Mutating a nanobody against a Roseateles plasmid stabilization protein

The target is a plasmid stabilization protein from unclassified Roseateles.

Target sequence: MIVRLLREAKADLQSIGDYIARNNPARAESFLAELEAKVESLATMAESFPFARLPNNPDARRRVHGRYGIYYIVDLKAARVDVFRIIHTSRDITRIFNA

Starting nanobody, numbered sequentially along the chain: EVQLVESGGGLVQPGGSLRLSCTASGMINKIIVMGWYRQAPGNQRELAATIRIFDITKYADSVKGRFTISRDKNTVYLQMNSLKPEDTAVYYCHLGPGGNEPKLGKYWGQGTQVTVSS

Structure prediction before any mutation:
């Protein structure tokens, strides 16, 4: 399967990296690499993680890494995985996704 | 065993353009981050631009809109337009670790001089 990071998920990664880098630039770099490896491996593991149970995205799945959730949808017809958000687990996901 | 081969530096007038390239060779299984840092005399090495495996780019504020980073497999390019004297520095190619490659250390090129001068 082809894995795609949608525009907001790319922005999420940039924000995560910038946040960590304020106090620990080396850890920001390594943590982003860890997240990206988890995203890339969805190409062979897309259905291995649970549904996220989002009201407006019933087919969305969530893979956890550290304190972050990787939110994605599997499009079997297109043989594609779309990662649409990467969000800290402390955030109110219902408010984020109910717009 | 990892080697970075840089090219494209030189002397250019203000407003001119240069294109840097850097090819990573050796036993590299997965490259997550490639990029360019620069160091002017008397300054610390600073980020100019990076590109990650999903084409996520980051630019120093001083180069946004003028520099464009791109990547083709193990080769990274830096297109530098509208060059200013402040861009004068040694530019270092950089290769960063992947998440599942904890033994892949950071690698630096030997540096290529970029001089912007009348």

All structures and binding effects here are computed, not measured.

The first variant carries R52→T, and its predicted affinity is down from the starting design, our baseline. The binder's R52, in CDR2, lies against target L32 and forms a salt bridge with target E36. With threonine there is no reliable pose, which suggests that this starting arrangement depends on the arginine. The baseline stays.

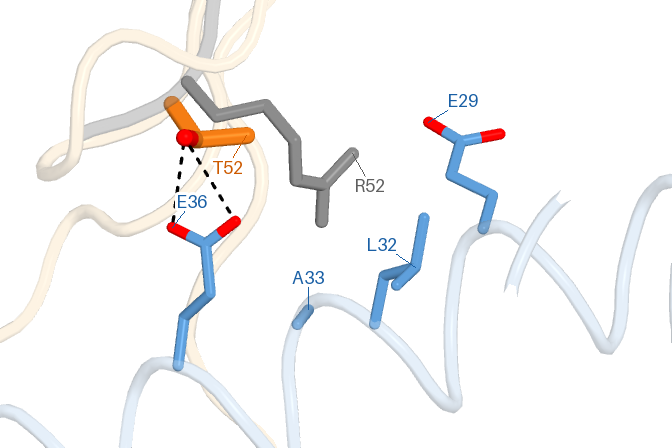
R52→T near target E29, L32, A33 and E36, with the old side chain gray, the new one orange and target residues blue. Each close-up shows one of several predicted models, with close polar atoms joined by dashes; the text follows the consensus of the predictions, so the two can differ.

Carrying K106→D in CDR3, the binder is expected to attach less firmly. K106 has no steady target contact, so no lost contact explains why the pose becomes uncertain. Trading a positive charge for a negative one may be costly near a glutamate-rich surface. The lysine stays.

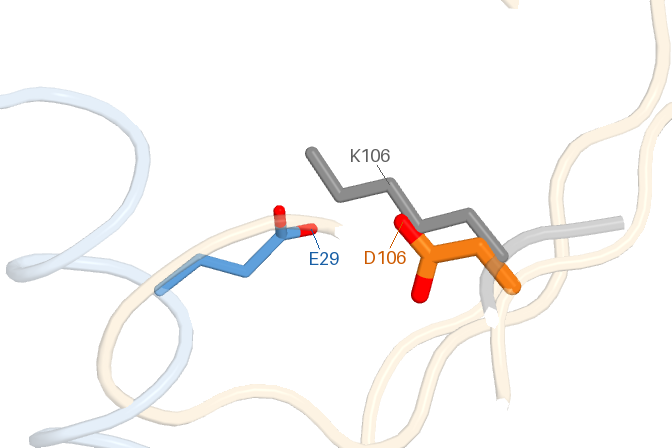
K106→D laid onto the baseline pose, with target E29.

Together, I32→L, F54→G, P97→S and K106→M are predicted to be detrimental, and no dependable pose emerges. In the baseline, CDR1's I32 rests on target A33, CDR3's P97 grazes it, and CDR2's F54 nestles among target V3, L5, E36, V39 and E40. Removing that ring is the obvious suspect, but this variant cannot separate the mutations. None is kept.

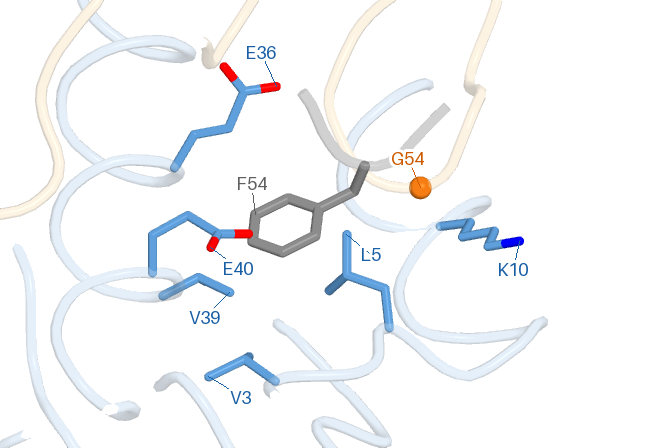
F54→G with target V3, L5, K10, E36, V39 and E40.

The R52→K variant's predicted affinity drops sharply, and the model cannot place it reliably. Positive charge alone is evidently insufficient here. Lysine is shorter and lacks arginine's flat, hydrogen-bonding tip, so it may fail to reach target E36 while also covering L32. The baseline is unchanged.

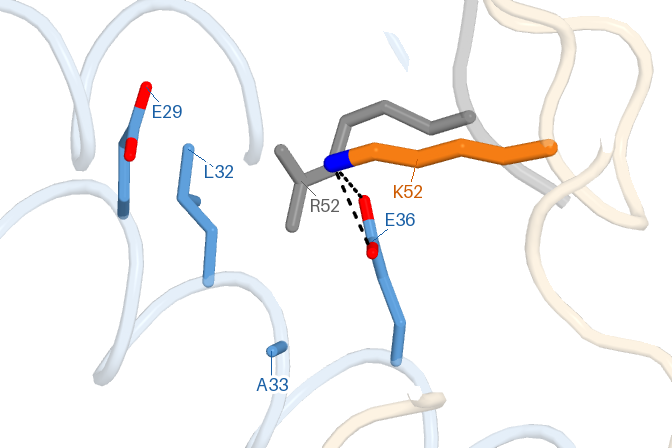
R52→K with target E29, L32, A33 and E36.

The binder bearing I56→V in CDR2 is modelled to engage about as tightly as the baseline. Isoleucine touches target K10, L13 and Q14, whereas the smaller valine keeps only K10, and binder I53 also slips off target E40. The position seems to tolerate a smaller hydrophobe, but with no gain the mutation is set aside.

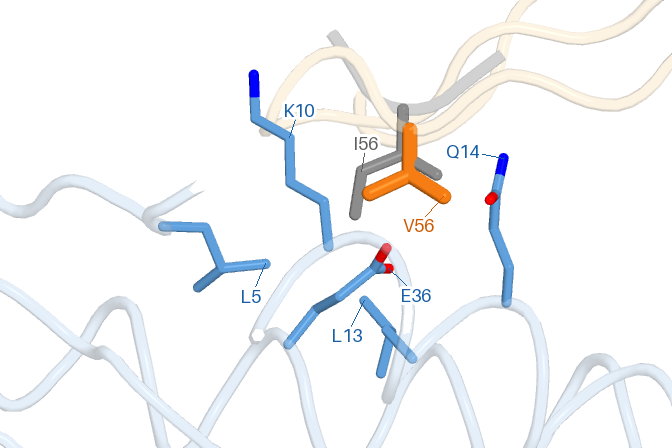
I56→V with target L5, K10, L13, Q14 and E36.

For F54→D, predicted affinity is far down, with no settled pose. Aspartate would put a small, charged group where the ring covers target V3, L5 and V39, right beside the acidic E36 and E40. Lost hydrophobic burial and charge repulsion probably both contribute. F54 stays.

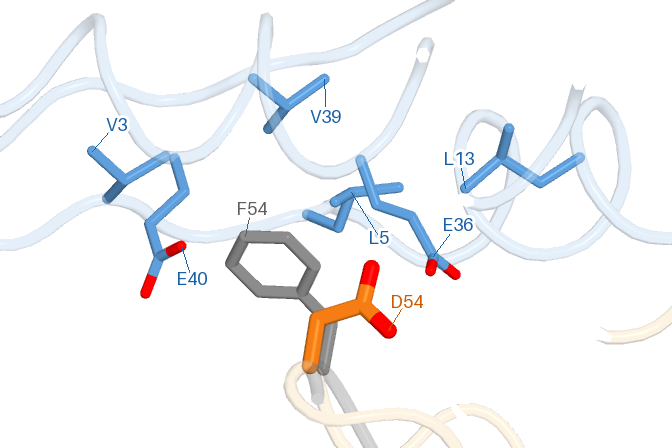
F54→D laid onto the baseline pose, with target V3, L5, L13, E36, V39 and E40.

With I53→G in CDR2, the binder should attach with about equal firmness, by prediction. Isoleucine lies across target E36 and E40, while glycine only brushes E36. Binder K30 loses its salt bridge to E40 and F54 its contact with E36, but binder I31 now meets E40 and the G99 backbone hydrogen bonds to E36. These shifts may cancel out, and the baseline stands.

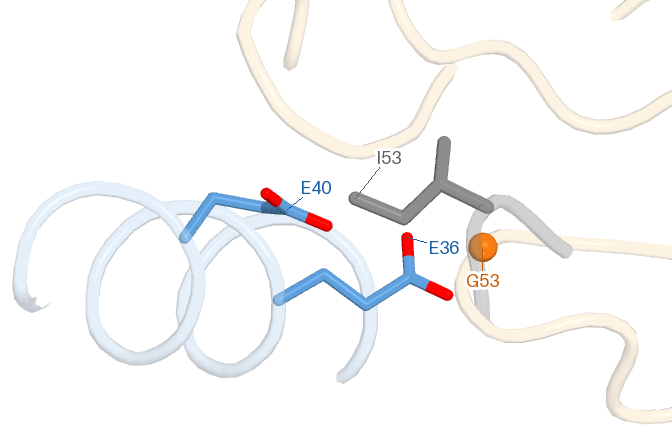
I53→G with target E36 and E40.

Applying V33→L, I53→R, P97→S and G98→I is predicted to hurt binding. Binder V33, in CDR1, originally skims target E29, and P97 and G98 skim A33. Arginine at 53 looks like a match for target E36 and E40, yet no trustworthy pose results. Added bulk or a reshaped CDR3 could be responsible, and the set is dropped.

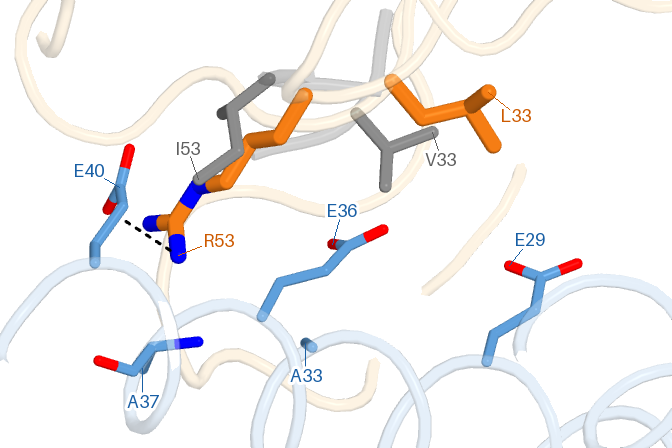
I53→R and V33→L with target E29, A33, E36, A37 and E40.

The variant with I53→R, G99→E, N100→G and K106→Q shows a large decrease in computed affinity and no clear pose. In the baseline's CDR3, G99 lightly touches target A33, E34 and A37, and N100 brushes A37. Adding glutamate near E34 while removing a lysine may be electrostatically unfavorable, though no single mutation can be blamed. Nothing carries forward.

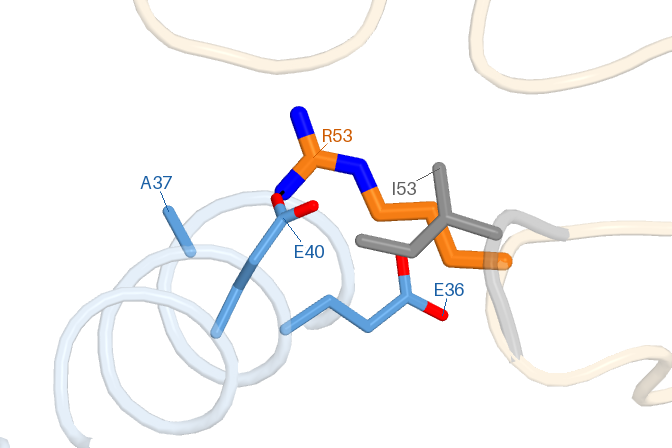
I53→R with target E36, A37 and E40.

The binder bearing I31→T, I56→V, K58→I and G98→Y is predicted to engage far more tightly than the baseline. The pose shifts. In CDR2, K58 had no steady contact, but I58 sits against target A28, E29 and L32, while V56 holds L13 and Q14 and leaves K10. T31, like the isoleucine before it, stays clear of the target, and Y98 grazes E40 where glycine grazed A33.

Elsewhere, the binder's framework L47 reaches target P25 and its T50 hydrogen bonds to E29, while K30 loses its salt bridge and F54 lets go of V3 and E40. A hydrophobe at 58 covering exposed helix surface is a plausible source of the gain, but it is never tested alone. All four mutations enter the new baseline.

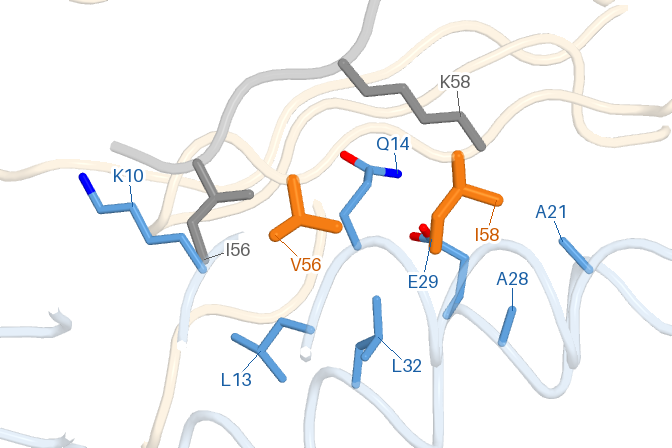
I56→V and K58→I with target K10, L13, Q14, A21, A28, E29 and L32.

Next is I32→F, with predicted affinity down. Neither residue steadily contacts the target in this pose, so the effect looks indirect. Binder Y98 gains contact with target E36 and A37, but L47 leaves P25, and target E29 loses both its hydrogen bond from T50 and a salt bridge from R52. The bulkier ring may nudge the binder away from that end of the site. I32 stays.

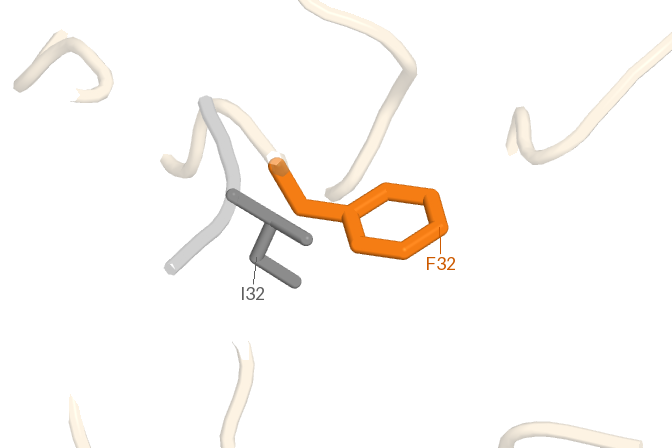
I32→F, with no target residue close enough to draw.

Carrying V33→I, R52→K, F54→E and T57→N, the binder is expected to attach much less firmly, and its pose is unresolved. In the baseline, V33 skims target E29, R52 pairs with E29 and E36, F54 covers L5, E36 and V39, and the T57 backbone hydrogen bonds to Q14. The result echoes the earlier lysine at 52 and acid at 54, without isolating either. The set is discarded.

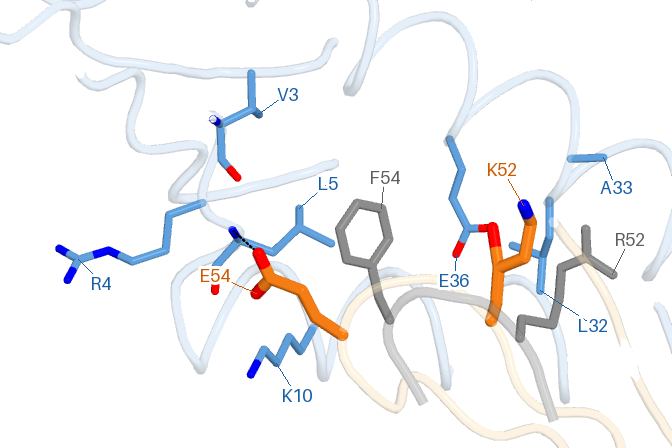
F54→E and R52→K with target V3, R4, L5, K10, L32, A33 and E36.

Applied to the current baseline, R52→T is predicted to be beneficial. Arginine's salt bridges to target E29 and E36 go, as does its contact with A33, but threonine still touches L32 and hydrogen bonds to E36. The binder's I53 backbone also bonds to E36, its V33 settles onto E29, and its framework Y37 hydrogen bonds to E29.

This same mutation hurt the starting design. A likely reading is that the shifted pose has enough other support to spare the arginine, and a shorter side chain lets neighbors close in. This variant becomes the baseline.

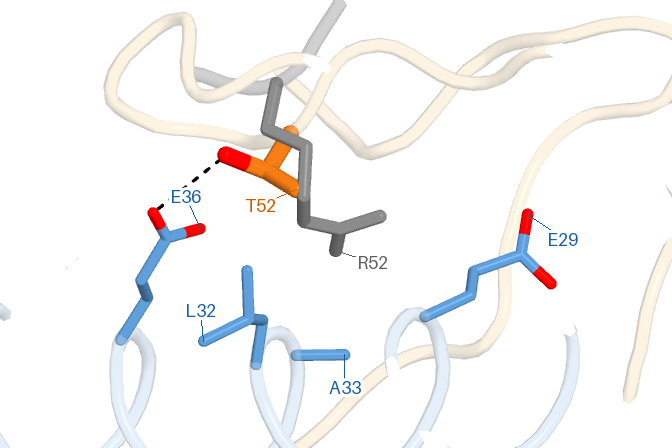
R52→T with target E29, L32, A33 and E36.

With T50→K, I53→G, D55→R and G99→F, computed affinity decreases. K50 swaps a hydrogen bond to target E29 for a salt bridge, and G53 keeps the backbone bond to E36 but loses the packing on E36 and E40. Position 55 still only grazes target K10, and F99 finds no steady contact. Binder K30 regains its salt bridge to E40, while F54 loses E40 and H94 loses a hydrogen bond to E29. The new charge pairs apparently do not cover the losses, so the baseline holds.

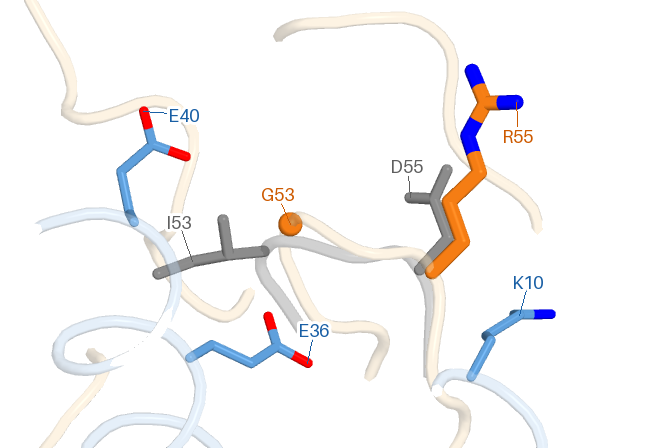
I53→G and D55→R with target K10, E36 and E40.

The binder bearing V33→Y, T50→D, D55→F and I58→V is modelled to engage much less tightly, with no credible pose. Binder V33, T50 and I58 all touch target E29 in the baseline, while D55 is peripheral. A large ring and a like charge could each disrupt that close fit, and valine would cover less of A28 and L32. None is retained.

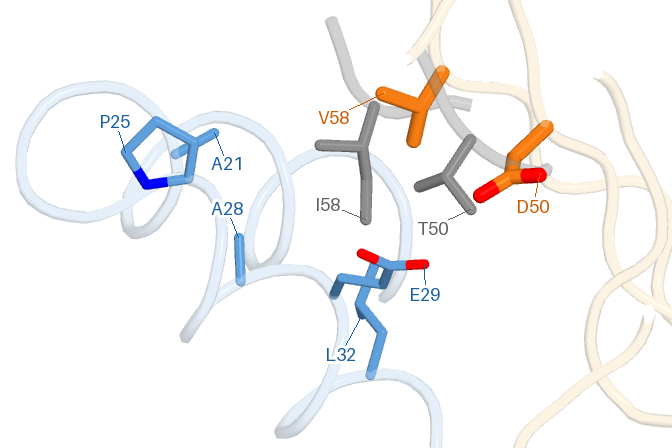
I58→V and T50→D with target A21, P25, A28, E29 and L32.

For D55→G in CDR2, predicted affinity is essentially flat. Either residue only brushes target K10. Binder I53 loses its hold on E36 and E40, while K30 pairs with E40 and binder I32 and V33 meet target A33. The loop seems to rearrange at little net cost, and the baseline stays.

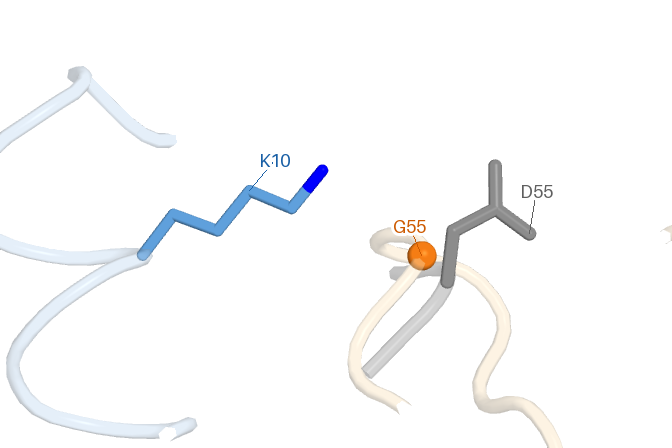
D55→G with target K10.

The best design overall carries I31→T, R52→T, I56→V, K58→I and G98→Y, and is predicted to bind far better than the start, with a confidently modelled interface.

Final sequence: EVQLVESGGGLVQPGGSLRLSCTASGMINKTIVMGWYRQAPGNQRELAATITIFDVTIYADSVKGRFTISRDKNTVYLQMNSLKPEDTAVYYCHLGPYGNEPKLGKYWGQGTQVTVSS

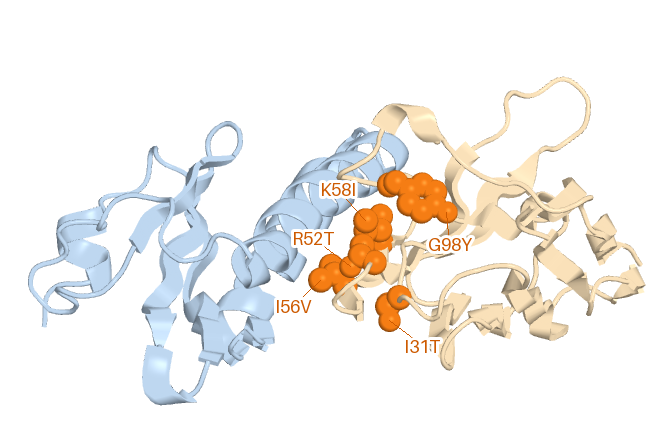
The final complex, target pale blue and binder pale orange, with side chains that differ from the start as orange spheres.

The predictions favor a binder that lays CDR2 hydrophobes along the target's helices: phenylalanine at 54 against L5 and V39, valine or isoleucine at 56 by L13 and Q14, and isoleucine at 58 over A28 and L32. Framework L47 extends this cover to target P25, and the T57 backbone bonds to target Q14.

The target's glutamates appear to want well-placed polar partners. E29 takes hydrogen bonds from binder Y37, T50 and H94 and a salt bridge from K106, while E36 takes them from T52 and the backbone at 53 and 54. Position 52 depends on the pose, favoring arginine in the starting one and threonine in the final one. The predictions argue against acids at 54 or 106, lysine at 52 and a bulky ring at 32, and against assuming that more positive charge will help on this acidic surface.